The target was the bacterial addiction module antidote protein: MNKKIHIKKSYRNLSKYEDYLIKKLKNKRYAAMYLQEALEDYQESGDTAVLLIAFRYVAKAQGGIAGLAKKTHLHEKTLYRTLSKNGNPRLDTLWRLFSALGFQLRVATA

The starting nanobody, numbered sequentially along its chain, was: QVQLQESGGGLVQAGGSLRLSCAASGYISSTITTGWYRQAPGKEREFVAAILGPRITVYADSVKGRFTISRDNAKNTVYLQMNSLKPEDTAVYYCAALDFSETRTRYWGQGTQVTVSS

Predicted complex (target, then binder):
Amino acid sequence: MNKKIHIKKSYRNLSKYEDYLIKKLKNKRYAAMYLQEALEDYQESGDTAVLLIAFRYVAKAQGGIAGLAKKTHLHEKTLYRTLSKNGNPRLDTLWRLFSALGFQLRVATA
Amino acid sequence: QVQLQESGGGLVQAGGSLRLSCAASGYISSTITTGWYRQAPGKEREFVAAILGPRITVYADSVKGRFTISRDNAKNTVYLQMNSLKPEDTAVYYCAALDFSETRTRYWGQGTQVTVSS
């Protein structure tokens, strides 16, 4: 049986992973730690895509993309594009997103 | 285009340790989540641990504190350090990679047997 051909089975196992992650990310303290790890990764790598993927999971867990769009007064389609792996949100957009989810950005010495 | 190969399985007594490796051939982008799943005979495959980028990790509650997932990007390899092993950890362990970039395609390895005797 060729595992690459059975995408439907992959979606079931993927669902278990995503379900598990989203359940954990509903806890605000866990979500903050998760985002902190993503921000530290970004500082080391400069890889915006990893940060945006992590943020998308947190948004999903904290009321969904639609809820976040309402809180930020952004169009839902624009928000999906902004949080895609190829997105490049402006600083003010990123700040609004963190604030709408109830998080603060802080600066610390290296 | 990505092939995953697990290694490091074997027989170990309860309380012991094993380190599993998942070597990838082909390109794996930083946006691919790589993880470990396990399947005991007659049971459904279950999630164990996953890593996104070099440091973003998630663990199943049953293994948290005992297992550690890590990545060596230079070797294109993901590791699972398994400590304090229990008989209920006995399973075939599968490496899997999930690519959200285009088609949400998942790649699976062939599996490596871990047997924990009491």
């Amino acid at each position: 049986m060729n595992k690459k051909i059975h995408i439907k089975k992959s979606y079931r196992n993927l669902s278990k992973y995503e379900d598990y992650l989203i359940k954990k990310l509903k806890n605000k303290r866990y979500a903050a730690m998760y985002l902190q790890e993503a921000l530290e990764d970004y500082q080391e790598s400069g890889d915006t895509a990893v940060l945006l993927i992590a943020f998308r999971y947190v948004a999903k867990a904290q009321g969904g993309i639609a809820g976040l769009a309402k809180k930020t007064h952004l169009h839902e389609k624009t928000l999906y594009r902004t949080l895609s792996k190829n997105g490049n949100p402006r600083l003010d957009t990123l700040w609004r997103l963190f604030s709408a989810l109830g998080f603060q950005l802080r600066v610390a010495t290296a | 285009q990505v092939q995953l190969q697990e290694s490091g399985g074997g027989l170990v007594q309860a309380g012991g340790s094993l380190r599993l490796s998942c070597a990838a051939s082909g390109y794996i982008s930083s946006t691919i989540t790589t993880g470990w799943y396990r399947q005991a005979p007659g049971k459904e495959r279950e999630f164990v641990a996953a890593i996104l980028g070099p440091r973003i990790t998630v663990y199943a509650d049953s293994v948290k504190g005992r297992f550690t997932i890590s990545r060596d990007n230079a070797k294109n390899t993901v590791y699972l350090q398994m400590n304090s092993l229990k008989p209920e950890d006995t399973a075939v362990y599968y490496c899997a990679a999930l690519d959200f970039s285009e088609t949400r395609t998942r790649y699976w390895g062939q599996g490596t047997q871990v047997t924990v005797s009491s």

All structures and binding effects described here were computed, and none was measured in an experiment.

## Mutant 1: positions 33 and 100

The binder was changed from T to V at position 33 in CDR1 and from F to V at position 100 in CDR3. Predicted binding was improved. V33 lay against target Y17 as threonine had, plausibly suiting the ring better with a methyl in place of a hydroxyl. V100 still met target Y57, but also reached I53 and formed a backbone hydrogen bond to R56. Neither change could be credited alone, and both entered the working design.

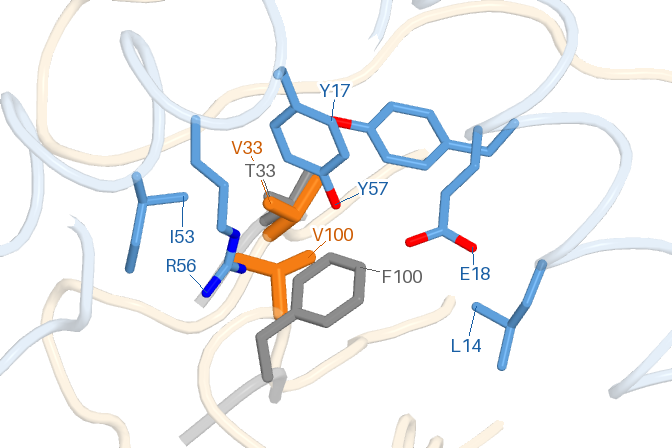
T to V at position 33 and F to V at position 100 near target Y17, I53, R56 and Y57, with old side chains gray, new ones orange and target residues blue. Throughout, dashed lines are the polar contacts of just the one model drawn; some don't hold up in repeat predictions, and the text doesn't count them.

## Mutant 2: positions 31 and 55

T to D at position 31 in CDR1, with R to T at position 55 in CDR2, was inferior by the score. D31 traded packing against target I53 and K85 for a salt bridge to K85. The short, neutral T55 lost arginine's bridges to target E37, E40 and E44, which the new ion pair probably could not repay.

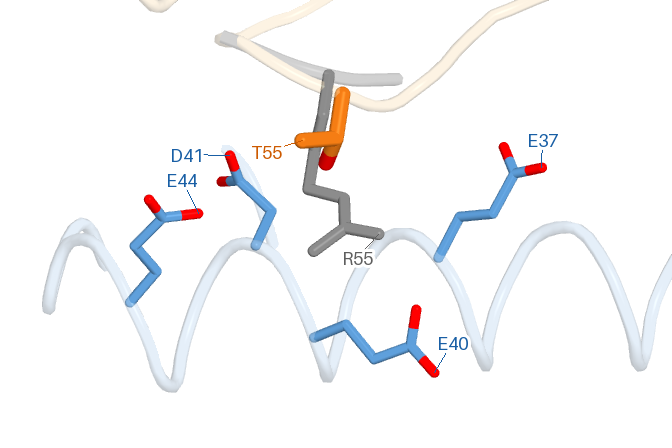
R to T at position 55 beside target E37, E40, D41 and E44.

## Mutant 3: position 30

S to K at position 30 in CDR1 was expected to reduce affinity. A hydrogen bond to target D47 became a salt bridge, while framework contacts with target S10 and N13 disappeared. Pairing opposite charges may not have covered the cost of desolvating and ordering a flexible lysine.

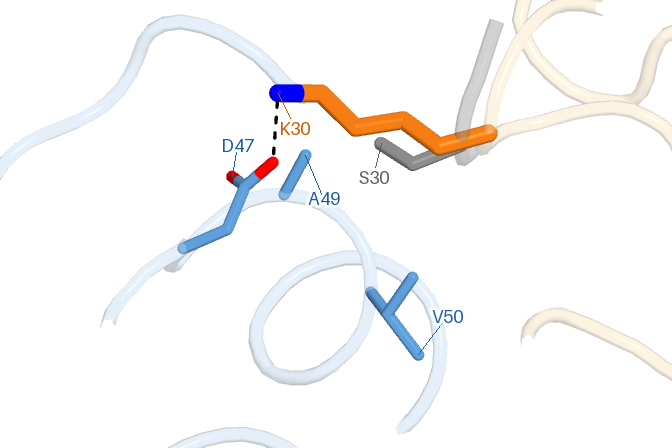
S to K at position 30 near target D47, A49 and V50.

## Mutant 4: position 52

The predicted effect of L to F at position 52 in CDR2 was positive. Leucine had rested on target V50, whereas phenylalanine spanned V50 and I53. Broader coverage of this nonpolar helical surface may have outweighed losses elsewhere, including the contact of binder V100 with the same I53. F52 joined the working design.

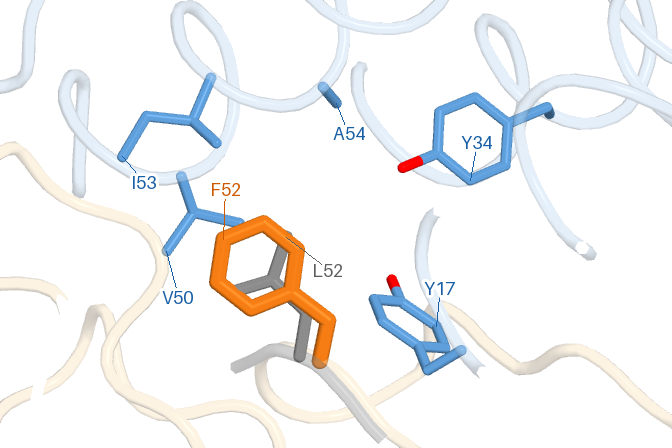
L to F at position 52 among target Y17, Y34, V50 and I53.

## Mutant 5: positions 55 and 57

R to K at position 55 and T to I at position 57 left predicted binding essentially unchanged, and neither was kept. Lysine preserved the salt bridge to target E44, lost that to E40 and added a backbone hydrogen bond to D41, suggesting that another cation could serve here. Binder residue 57 only grazed the target in either form.

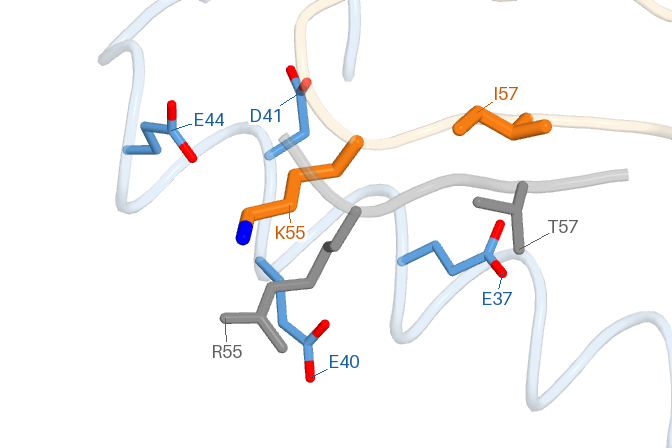
R to K at position 55 and T to I at position 57 near target E37, D41 and E44.

## Mutant 6: positions 33 and 57

With V to I at position 33 and T to N at position 57, predicted binding was reduced. I33 still met target Y17, and N57 stayed marginal beside target Y30. Binder E102 lost a salt bridge to target R56, but packing was gained elsewhere, so the contacts offered no clear explanation.

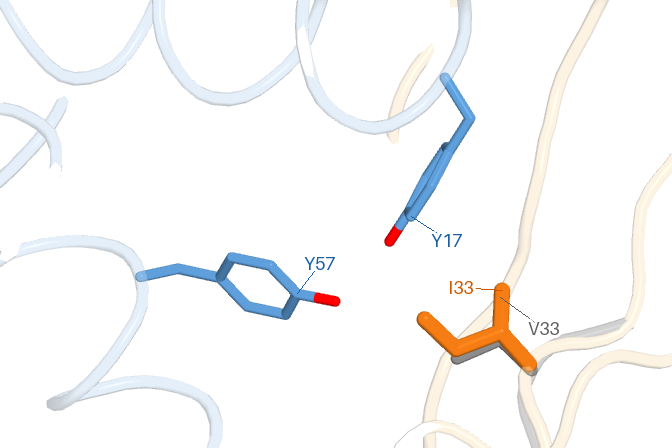
V to I at position 33 near target Y17 and Y57, with the old binder overlaid on the new pose.

## Mutant 7: positions 52 and 103

The reversal F to L at position 52, with T to A at position 103 in CDR3, was about level by the score and was not adopted. Leucine let go of target I53, but binder V100 regained it, perhaps in compensation. Alanine lost only a faint contact with target K85. The advantage of phenylalanine thus seemed to depend on context.

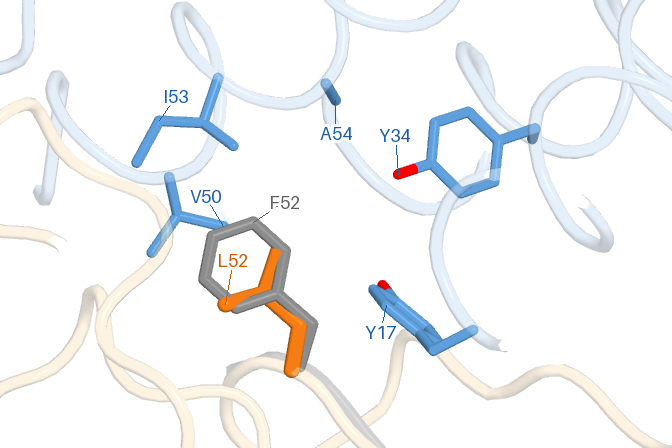
F to L at position 52 near target V50, I53 and A54.

## Mutant 8: position 52

F to Y at position 52 had a negative predicted effect. Tyrosine kept contact with target V50 but lost I53, and the binder shifted. Its hydroxyl, costly to bury without a partner, probably fitted poorly on a surface that had accommodated both leucine and phenylalanine.

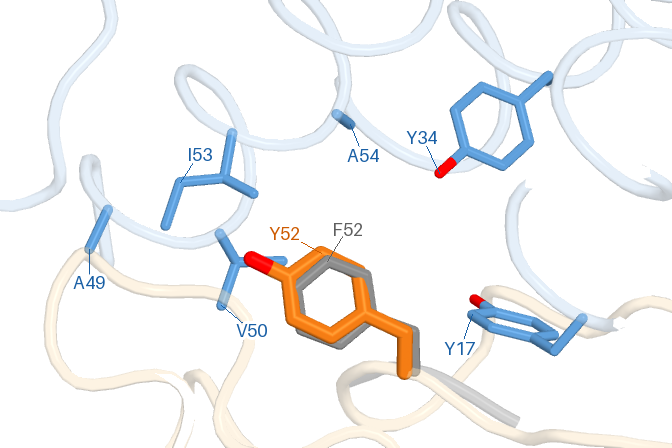
F to Y at position 52 near target Y34, V50 and I53.

## Mutant 9: positions 58 and 104

V to H at position 58 in CDR2 and R to N at position 104 in CDR3 were together expected to reduce affinity greatly. Valine had nestled among target Y17, Y20 and L21. In an altered pose, the larger, more polar histidine lay against L21, Y30 and Y34 instead. N104 lost arginine's salt bridge to target E18 and held no lasting contact. Either disruption could have been responsible.

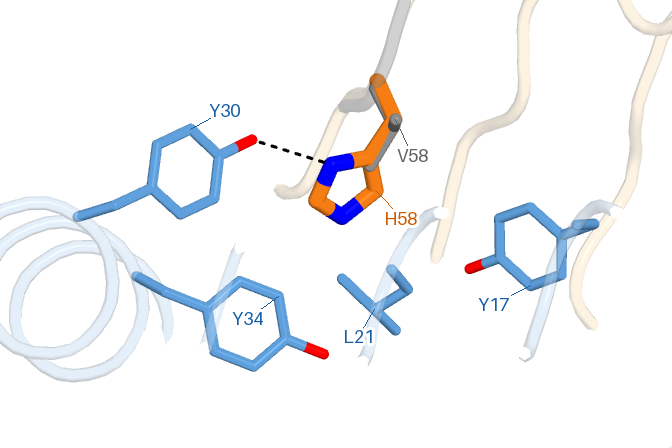
V to H at position 58 near target Y17, L21, Y30 and Y34, with the old binder overlaid on the new pose.

## Mutant 10: positions 54 and 106

The mutant with P to N at position 54 in CDR2 and R to Q at position 106 in CDR3 was superior by the score. Proline had leaned on target D41, whereas asparagine made a backbone hydrogen bond to it, plausibly using the amide hydrogen that proline lacks. Binder residue 106 remained peripheral near target S15. Both changes entered the working design, their separate contributions unresolved.

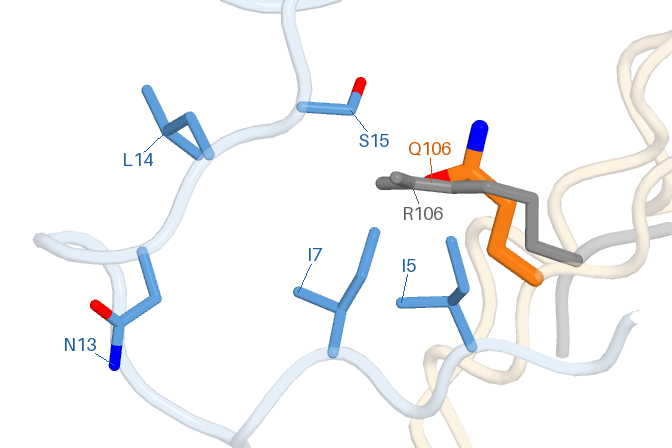
R to Q at position 106 near target I5, I7, N13 and S15.

## Mutant 11: positions 54 and 98

Predicted binding was about the same after N to K at position 54 and L to V at position 98, so neither was retained. K54 kept the backbone bond to target D41, consistent with an interaction that did not require asparagine. In CDR3, residue 98 exchanged target E18 for S15 as its packing partner.

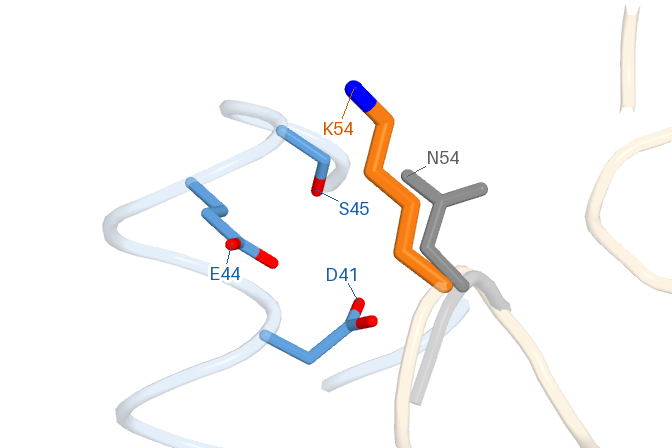
N to K at position 54 beside target D41, E44 and S45.

## Mutant 12: positions 103 and 106

T to S at position 103 with Q to E at position 106 had a roughly neutral predicted effect and was set aside. S103 stayed at the margin, while E106 formed hydrogen bonds to target N13 and L14. The pose also moved and binder V58 parted from target Y17, possibly cancelling any gain.

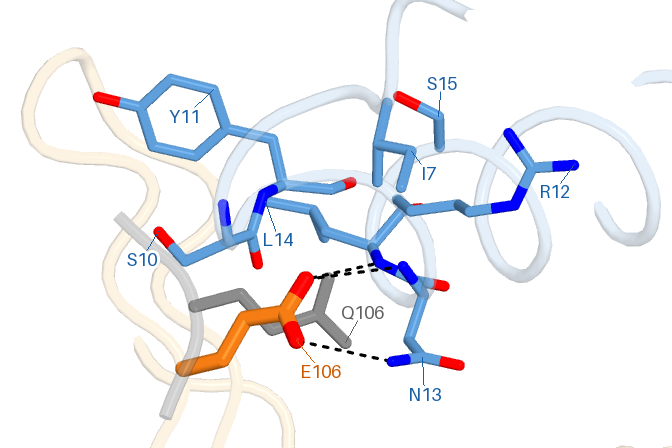
Q to E at position 106 near target S10, N13 and L14.

## Mutant 13: positions 30 and 55

Combining S to F at position 30 with R to Q at position 55 reduced predicted binding. F30 gave up the hydrogen bond to target D47 and settled against Y34, E37, A38, D41 and V50 in a different pose. Neutral Q55 made no salt bridges, and binder F52 left target V50 and I53. The new packing apparently could not replace these interactions.

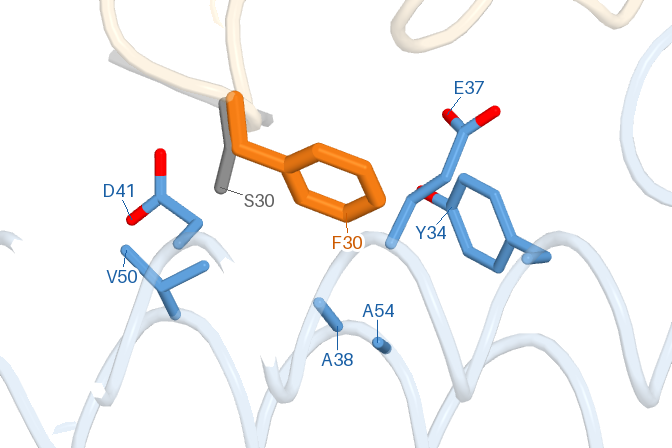
S to F at position 30 near target Y34, E37 and V50, with the old binder overlaid on the new pose.

## Mutant 14: position 53

G to H at position 53 in CDR2 was far inferior by the score. Glycine had only brushed target D41 and V50. Histidine pressed against target Y34, E37 and A38 and hydrogen-bonded to D41, but the binder moved, losing the packing of F52 on target V50 and I53 and the backbone bond from N54. Glycine's small size or backbone freedom probably let its neighbours seat properly.

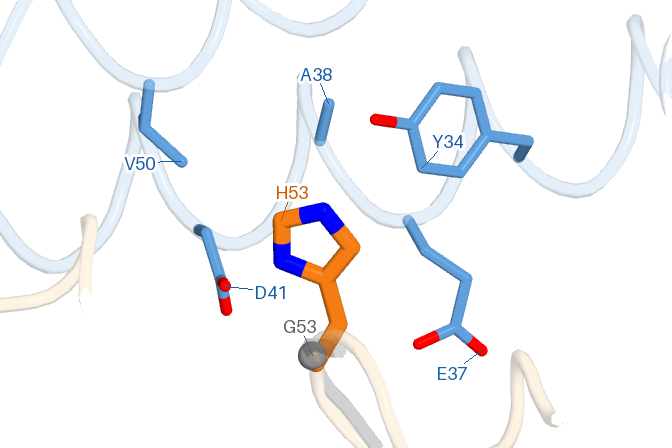
G to H at position 53 near target Y34, E37 and D41, with the old binder overlaid on the new pose.

## Mutant 15: positions 30 and 31

S to G at position 30 and T to V at position 31 were expected to leave affinity much as it was, and were not carried forward. Glycine lost the hydrogen bond to target D47, while valine, similar in shape to threonine, preserved packing on target I53 and K85. The bond seemed either dispensable or compensated.

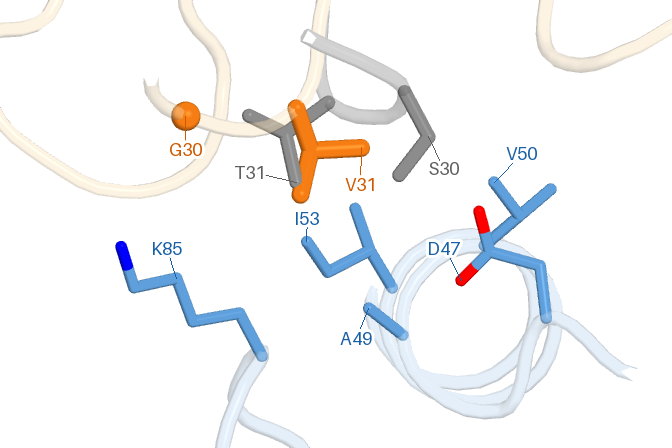
S to G at position 30 and T to V at position 31 near target D47, I53 and K85.

## Mutant 16: position 102

After E to D at position 102 in CDR3, predicted binding was effectively unchanged. Neither acid held a persistent target contact, so shortening the side chain presumably disturbed little. The working design kept glutamate.

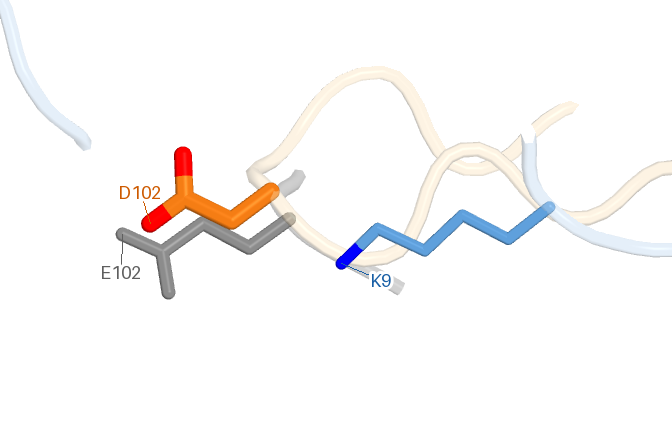
E to D at position 102, shown with target K9.

## Mutant 17: positions 52 and 56

The predicted effect of F to I at position 52 with I to R at position 56, both in CDR2, was strongly negative. I52 no longer covered target V50 and I53. R56 stayed against target Y34, E37 and A38 and gained a salt bridge to D41, but the pose changed and binder N54 lost its bond to that aspartate. Branching near the backbone at 52, a long charged chain at 56, or both may have unseated the loop.

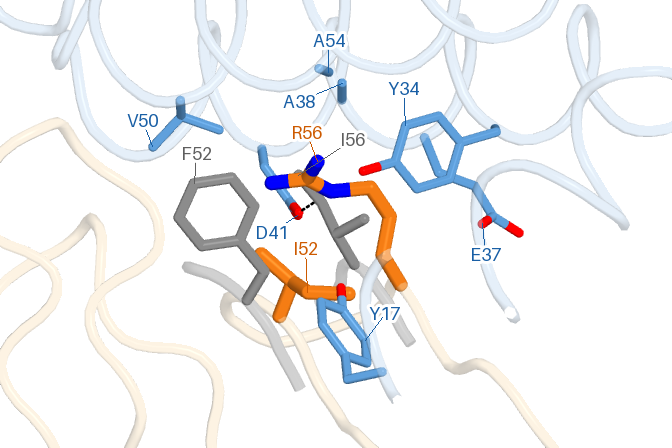
F to I at position 52 and I to R at position 56 near target Y34, D41 and V50.

## Mutant 18: positions 30 and 55

S to K at position 30, now paired with R to Y at position 55, sharply reduced predicted binding. In the displaced binder, K30 engaged target E44 instead of D47, and tyrosine rested on target E37 without arginine's salt bridges. K30 alone had been less damaging, so losing the arginine probably added to the penalty.

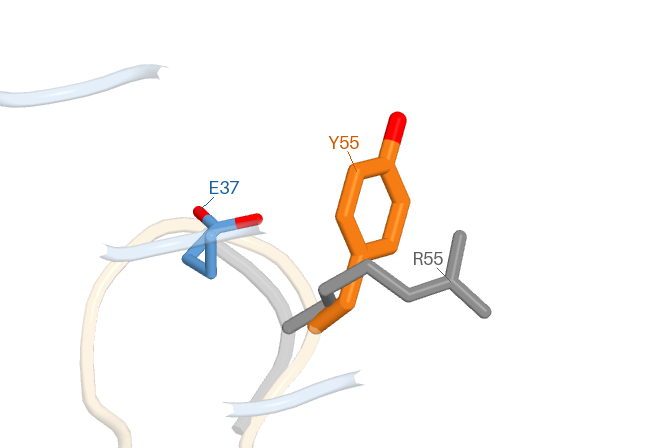
R to Y at position 55 beside target E37, with the old binder overlaid on the new pose.

## Mutant 19: positions 33 and 101

V to P at position 33 with S to R at position 101 in CDR3 was markedly inferior by the score. Proline still touched target Y17. Arginine left serine's partner, target K85, for a salt bridge to D47, and the repositioned binder lost its S30 bond to that residue and its T31 and F52 contacts with target I53. Backbone strain from proline or competition for D47 could have contributed.

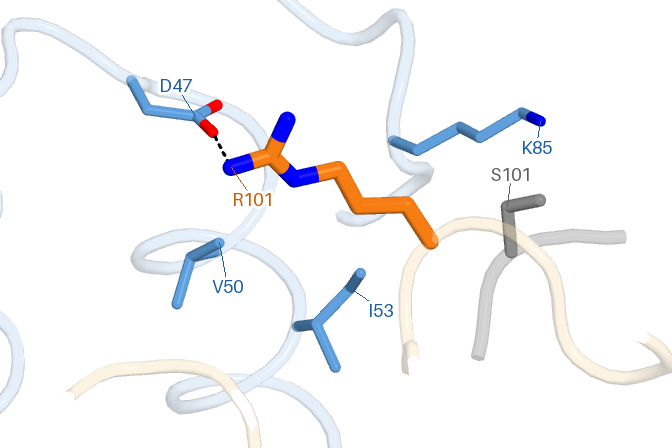
S to R at position 101 near target D47, V50, I53 and K85.

## The final design and the target's preferences

The best design overall was mutant 10: QVQLQESGGGLVQAGGSLRLSCAASGYISSTIVTGWYRQAPGKEREFVAAIFGNRITVYADSVKGRFTISRDNAKNTVYLQMNSLKPEDTAVYYCAALDVSETRTQYWGQGTQVTVSS

It differed from the start by carrying V33, F52, N54, V100 and Q106. It was far superior by the score, and its interface was predicted with confidence.

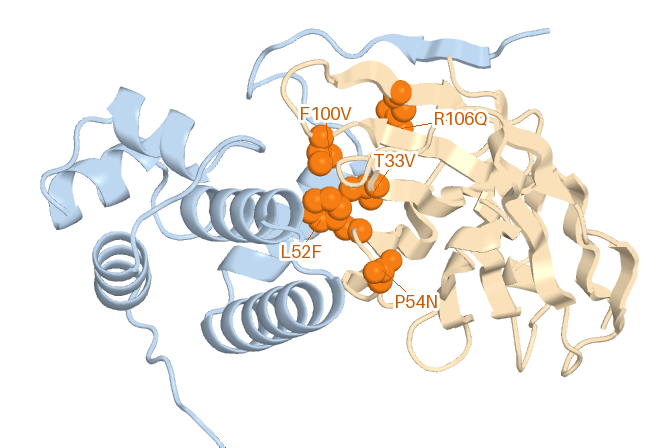
The final complex, with the target pale blue, the binder pale orange and side chains that differ from the start as orange spheres.

The predictions favored a nonpolar core built largely from CDR2. Binder F52 covered target V50 and I53, with leucine tolerated in one context, and binder I56 lay against target Y34 and A38. The small side chains of binder V33, A50 and V58 joined framework F47 around target Y17, while threonine or valine at binder position 31 fitted against target I53.

Around this core, the predictions favored a cation at binder position 55 facing target E37, E40 and E44, a backbone at 54 able to bond to target D41, and glycine at 53. Binder D61 and R104 paired with target K24 and E18, respectively, and the compact binder V100 met target R56 and Y57.

The single changes to avoid were lysine at binder position 30, tyrosine at 52 and histidine at 53. Every mutant lacking the positive charge at 55 was also disfavored, although each carried a second change. New salt bridges or extra packing brought no predicted benefit when they came with a displaced CDR2.